A nanobody against a kinase from Eubacteriales

A proline sat in a loop of our target, a kinase from Eubacteriales, with a phenylalanine on one side and a glutamate on the other. Around it lay exposed aromatic side chains and more acidic ones, and this was the surface that a 125-residue nanobody faced. Nothing here was measured in an experiment: the structures and binding effects were all computed predictions.

The target sequence was: MRLAGIQQFLKEHRLPFQYWEENDCGSIEFDHRGLHYHIWEFPEPERGAQSNVRSAGRSEEFGHNYEEAILEILKTWEEF

The starting nanobody was: EVQLVESGGGLVQPGGSLRLSCAASGVTFDDYYMGWFRQAPGKGREFVATHKRFDSRERTNYADSVKGRFTISRDNAGNSVYLQMNSLRAEDTAVYYCLFMPLDIRVPPPRGMYWGQGTQVTVSS

Numbering runs sequentially along each chain, without an antibody scheme. That proline was the target's Pro43, and the nanobody met it with Tyr33 of CDR1 and Phe37 of the framework. CDR2 offered positive charges to the target's Glu44 and Glu61, while CDR3 reached across to its His38 and Trp40. Each candidate carried one mutation and was compared with the template, meaning the best design up to that point.

We begin with K52H in CDR2, which was expected to be a weaker binder than the starting template. The nanobody's Lys52 had rested against the target's Phe42 and formed salt bridges with Glu44 and Glu61. Histidine is shorter and mostly uncharged, so it probably could not maintain those bridges, and the candidate had no reliable placement on the target.

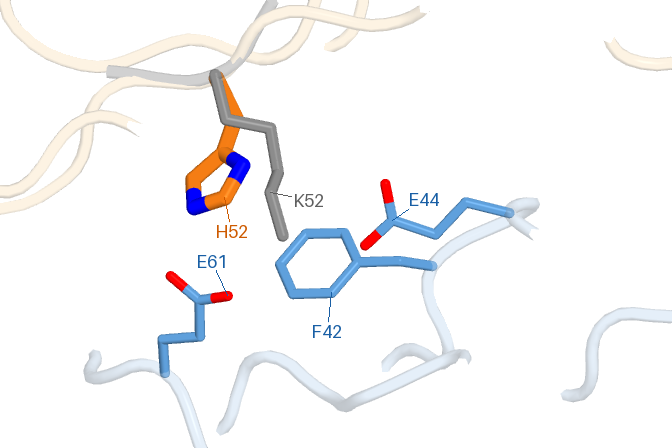
K52H laid onto the earlier pose near the target's Phe42, Glu44 and Glu61, with the old side chain gray, the new one orange and target residues blue. Only one of the repeated predictions is pictured each time, with dashes for its possible hydrogen bonds; the discussion ignores those that don't recur across predictions.

Y33H, in CDR1, was expected to bind far more weakly. Tyr33 had done two jobs, covering the target's Phe42 and Pro43 and hydrogen bonding to the Pro43 backbone. With histidine, the binding geometry became uncertain. A smaller, more polar ring may have been unable to do both jobs.

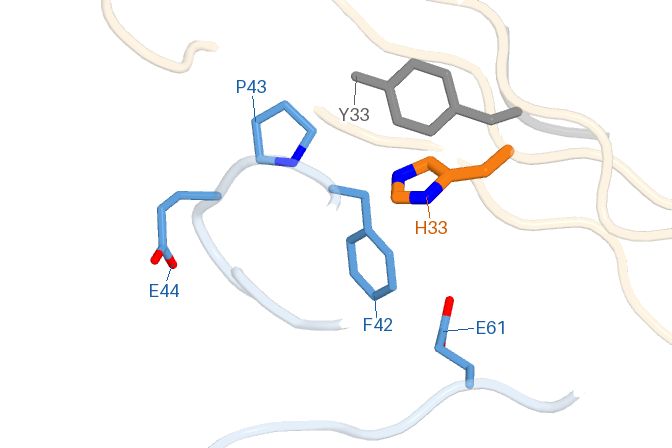
Y33H beside the target's Phe42, Pro43, Glu44 and Glu61.

At the same position, Y33E also gave a much weaker expected binder. No dependable arrangement of the complex emerged. Glutamate removed the ring that had covered the target's Phe42 and Pro43, and its negative charge was plausibly unwelcome near Glu44.

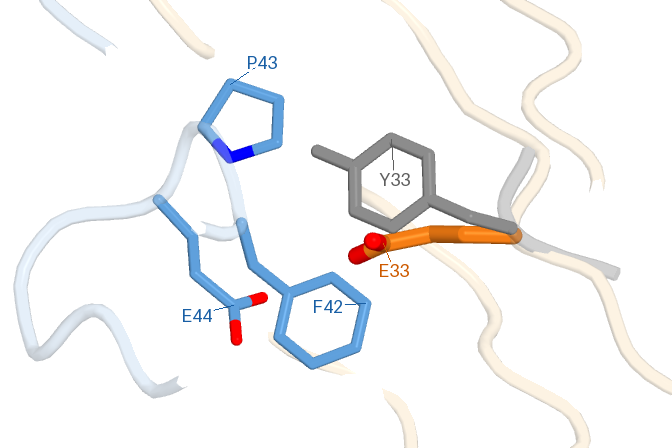
Y33E laid onto the earlier pose, with the target's Phe42, Pro43 and Glu44.

The candidate with F54V, in CDR2, was expected to be a stronger binder and became the template. Phe54 had lain against the target's Gln50, Ser59 and Glu60. Valine kept Gln50 and Glu60, gave up Ser59, and reached Phe42 and Glu61. Elsewhere, the nanobody's Asn61 gained a hydrogen bond to the backbone of the target's Pro45, and its Met101 met Pro43. In this pose, the smaller side chain may have let the surrounding surface settle closer.

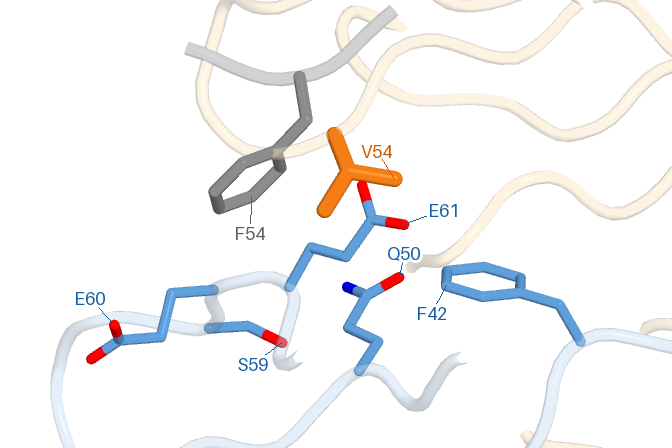
F54V among the target's Phe42, Gln50, Ser59, Glu60 and Glu61.

With valine carried forward, F29L in CDR1 left the expected binding about the same. Neither side chain made lasting contact with the target, which fits that result. The nanobody's Pro109 gained a backbone hydrogen bond to the target's Ser27, but the mutation was not kept.

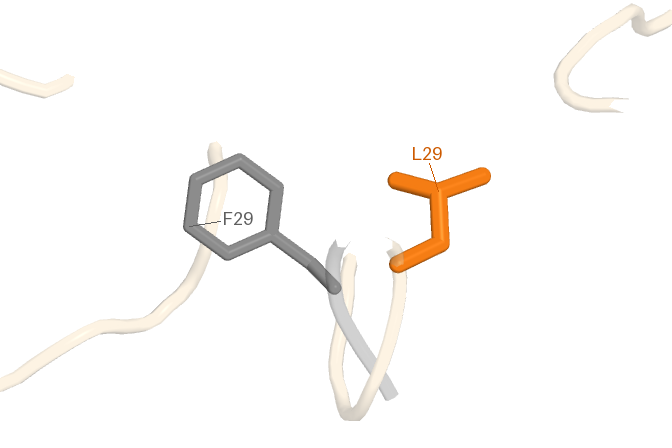
F29L, with no target residue near enough to draw.

D104L, in CDR3, was expected to be a far weaker binder. Asp104 had only grazed the target's Trp40, yet the leucine candidate could not be placed with confidence. So faint a contact did not explain the loss, though the aspartate may have helped shape the loop.

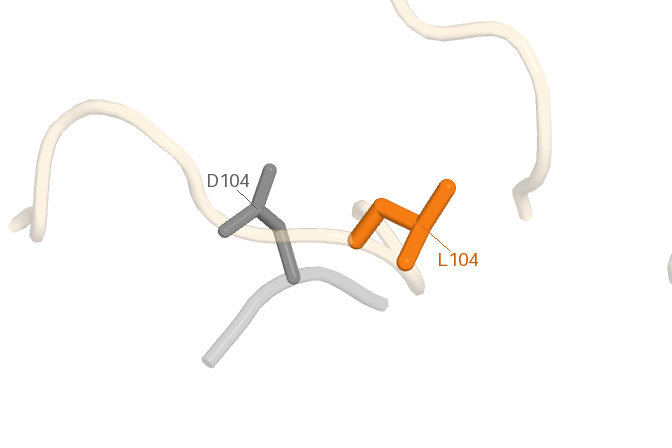
D104L laid onto the earlier pose, with no target residue near enough to draw.

For L99Y, also in CDR3, the expectation was a weaker binder. Leu99 had just brushed the target's Pro43, whereas tyrosine pressed against it and hydrogen bonded to its backbone. But the pose shifted. The nanobody's Tyr33 lost those same interactions with Pro43, bonding instead to the target's Gln50 and Glu61, and its Lys52 left Phe42. The new tyrosine seems to have displaced the existing one, a trade that the added hydrogen bonds did not repay.

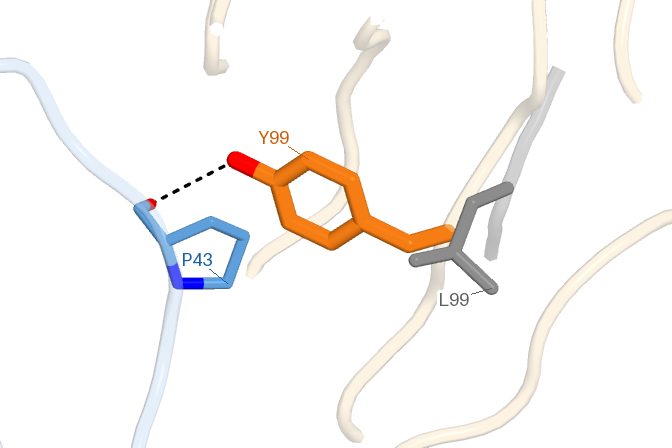
L99Y next to the target's Pro43.

Further along CDR3, M113F produced what was expected to be a much weaker binder. Met113 had leaned on the target's Glu22, and with phenylalanine no trustworthy pose was found. A rigid ring may not have fitted where a flexible chain could bend.

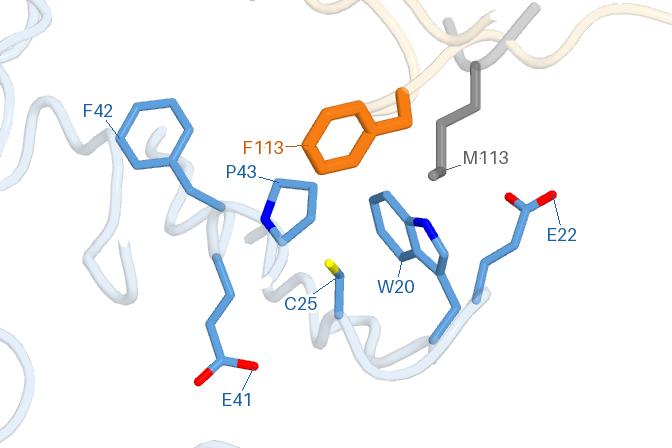
M113F with the target's Trp20, Glu22, Cys25, Glu41, Phe42 and Pro43.

Back in CDR1, the Y33N candidate was expected to bind far more weakly, and its position on the target was unresolved. Asparagine can make hydrogen bonds, but it probably lacked both the reach and the broad face that tyrosine had brought to the target's Phe42 and Pro43.

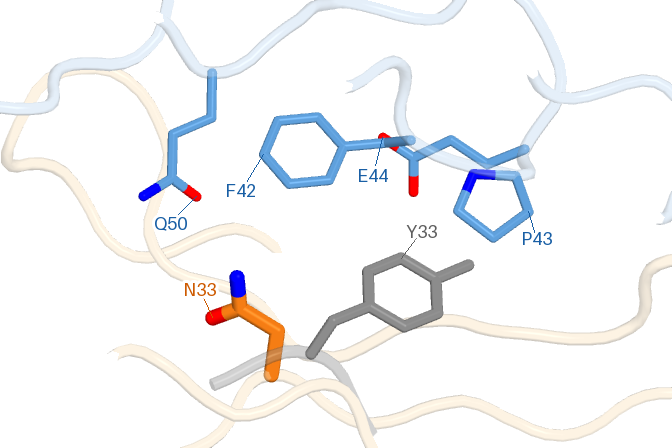
Y33N laid onto the earlier pose, near the target's Phe42, Pro43, Glu44 and Gln50.

R59Y, in CDR2, was expected to be a far weaker binder than the template. Arg59 had formed a salt bridge with the target's Glu61. Tyrosine exchanged that flexible, charged chain for a bulky neutral ring, and no convincing complex resulted. Either the lost charge or the new shape could have been responsible.

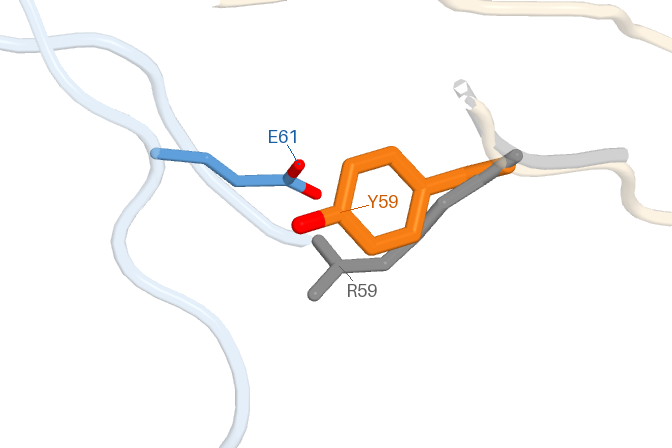
R59Y laid onto the earlier pose, opposite the target's Glu61.

K52F was expected to be about as strong a binder as the template, which stayed in place. The candidate adopted a different pose, in which Phe52 lay against the target's Trp40 instead of engaging Phe42, Glu44 and Glu61 as lysine had. Aromatic contact may have made up for the salt bridges, an alternative that histidine apparently had not found. A similar outcome can conceal a different interface.

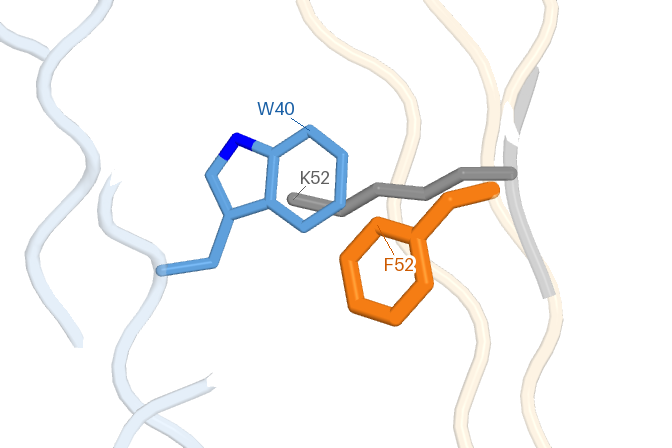
K52F and the target's Trp40, with the old binder laid onto the new pose.

With L103W in CDR3, we had a weaker expected binder. Tryptophan touched the same target residues as leucine, Phe42 and Gln50. The nanobody's Leu99 and Pro108 gained contacts, but its Val54 lost the target's Gln50 and its Asn61 lost the bond to Pro45. The extra bulk perhaps nudged its neighbors away without finding a new partner of its own.

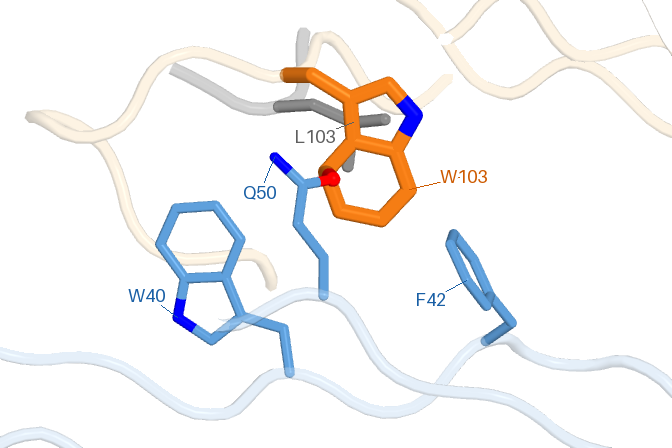
L103W beside the target's Trp40, Phe42 and Gln50.

The R59L candidate was expected to be a weaker binder as well. Leucine scarcely reached the target's Glu61, where arginine had made a salt bridge. Despite new contacts elsewhere, the hydrogen bonds from the nanobody's Tyr33 and Asn61 to the target's backbone disappeared. A nonpolar side chain seemed a poor match for this acidic patch.

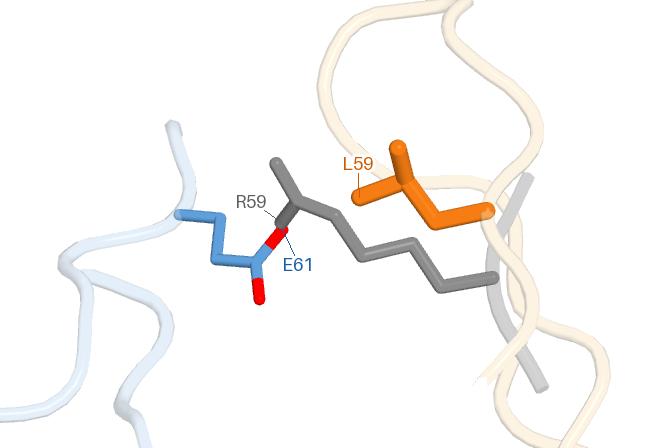
R59L facing the target's Glu61.

P109N, in CDR3, was expected to be a stronger binder, and it joined Val54 in the new template. Pro109 had rested on the target's Trp40. Asparagine preserved that contact and added hydrogen bonds involving the backbone, with both Glu29 and Trp40. Proline has no backbone NH and restricts the chain, so replacing it plausibly allowed those bonds to form. The pose also shifted: the nanobody's Met101 reached Trp40, its Lys52 traded contact with Phe42 for a hydrogen bond to Gln50, and its Tyr33 lost the bond to Pro43.

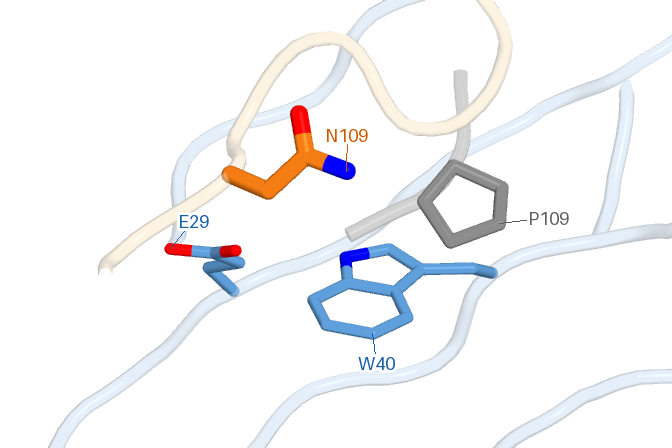
P109N with the target's Glu29 and Trp40, the old binder laid onto the new pose.

On that template, G112Y in CDR3 gave a weaker expected binder. Glycine had only skimmed the target's Ser27 and Trp40, and tyrosine made fuller contact with both. However, the nanobody's Asn109 lost its bond to Glu29, its Met101 left Trp40, and its Lys52 exchanged Gln50 for Phe42 and Glu46. The ring appears to have undone part of the arrangement that came with Asn109.

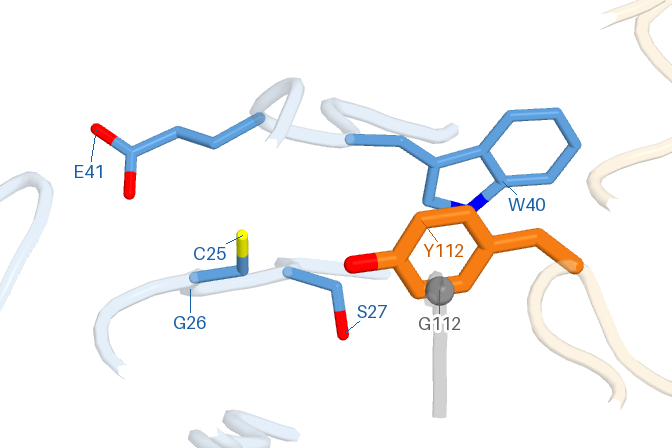
G112Y near the target's Cys25, Gly26, Ser27, Trp40 and Glu41.

R59N brought essentially no change in expected binding and was not adopted. By now Arg59 formed salt bridges with the target's Glu46 as well as Glu61, while asparagine held no steady contact. The nanobody's Met113 gained contact with Phe42, and its Arg111 lost a backbone bond to Ser27. The charge was evidently dispensable here. A small polar residue may have been easier to accommodate than leucine or tyrosine, although those were tested on an earlier template.

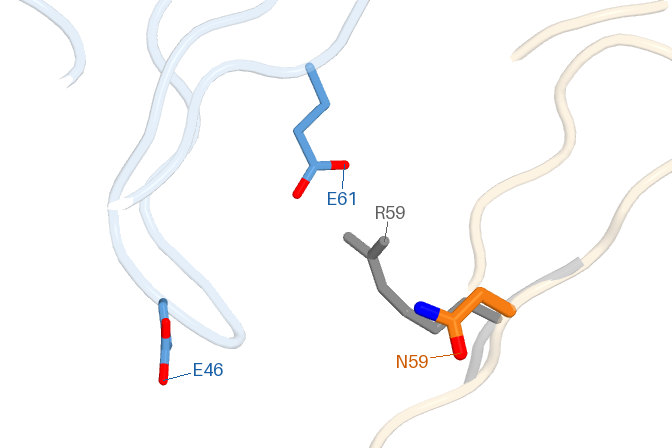
R59N opposite the target's Glu46 and Glu61.

V54F, restoring the original CDR2 residue, was expected to be a stronger binder and became the template. In the shifted pose, Val54 had no persistent contact with the target, whereas the longer phenylalanine reached Ser59. The preferred size at this position therefore seemed to depend on how the rest of the nanobody sat.

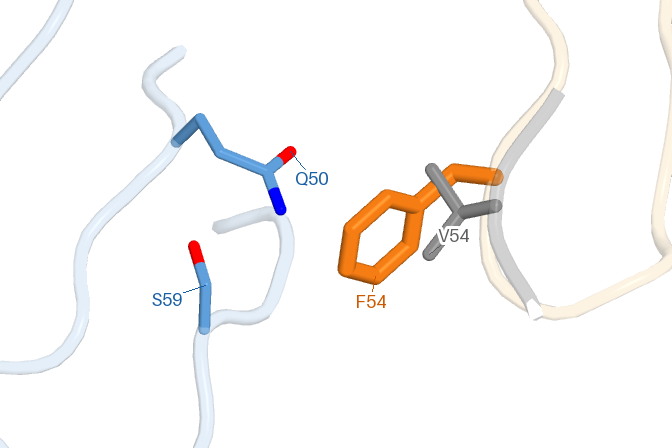
V54F near the target's Gln50 and Ser59.

Y33S, in CDR1, was expected to be a far weaker binder. In this template, Tyr33 lay across the target's Phe42, Pro43 and Glu46 and hydrogen bonded to Glu46. Serine bonded to Glu44 instead, the pose moved, and the nanobody's Thr50, Arg59 and Asn61 all lost their interactions with Glu46. As the other replacements had suggested, a polar group seemed no substitute for the large ring.

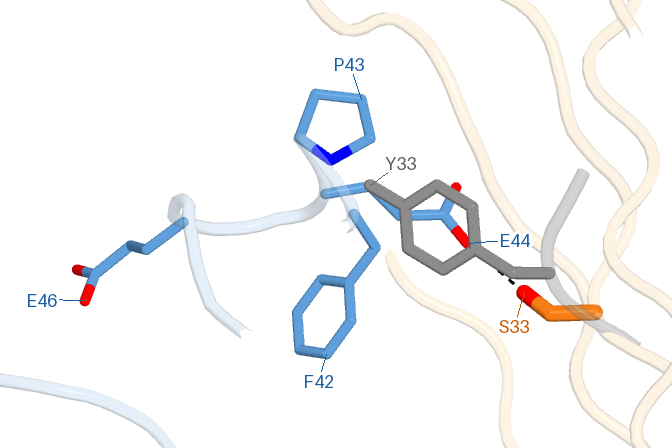
Y33S with the target's Phe42, Pro43, Glu44 and Glu46.

The best design overall was the template produced by V54F. Because position 54 had returned to phenylalanine, it differed from the start only by P109N. It was expected to be a far stronger binder than the starting nanobody, and its interface was predicted with confidence.

Its sequence was: EVQLVESGGGLVQPGGSLRLSCAASGVTFDDYYMGWFRQAPGKGREFVATHKRFDSRERTNYADSVKGRFTISRDNAGNSVYLQMNSLRAEDTAVYYCLFMPLDIRVPNPRGMYWGQGTQVTVSS

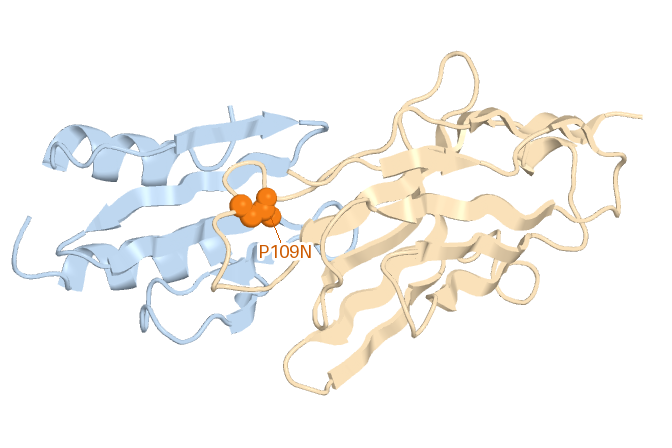
The final complex, with the target pale blue, the binder pale orange and the side chain that differs from the start shown as orange spheres.

So what did this target want from a binder? The predictions favored keeping tyrosine at nanobody position 33, over the target's Phe42 and Pro43, with the nonpolar Phe37, Leu99 and Met101 around it. They favored asparagine over proline at 109, allowing backbone hydrogen bonding with the target's Glu29 and Trp40, and in that setting a phenylalanine at 54 to reach Ser59. The target's Glu46 and Glu61 were met by polar and positive side chains, including the nanobody's Thr50, Lys52, Arg59 and Asn61, though neither of those positive charges was indispensable in every pose.

The predictions argued against smaller polar or acidic residues at nanobody position 33, histidine at 52, leucine or tyrosine at 59, and leucine in place of Asp104. They also disfavored aromatic rings at 99, 103, 112 and 113, where added bulk either cost neighboring contacts or left the pose uncertain.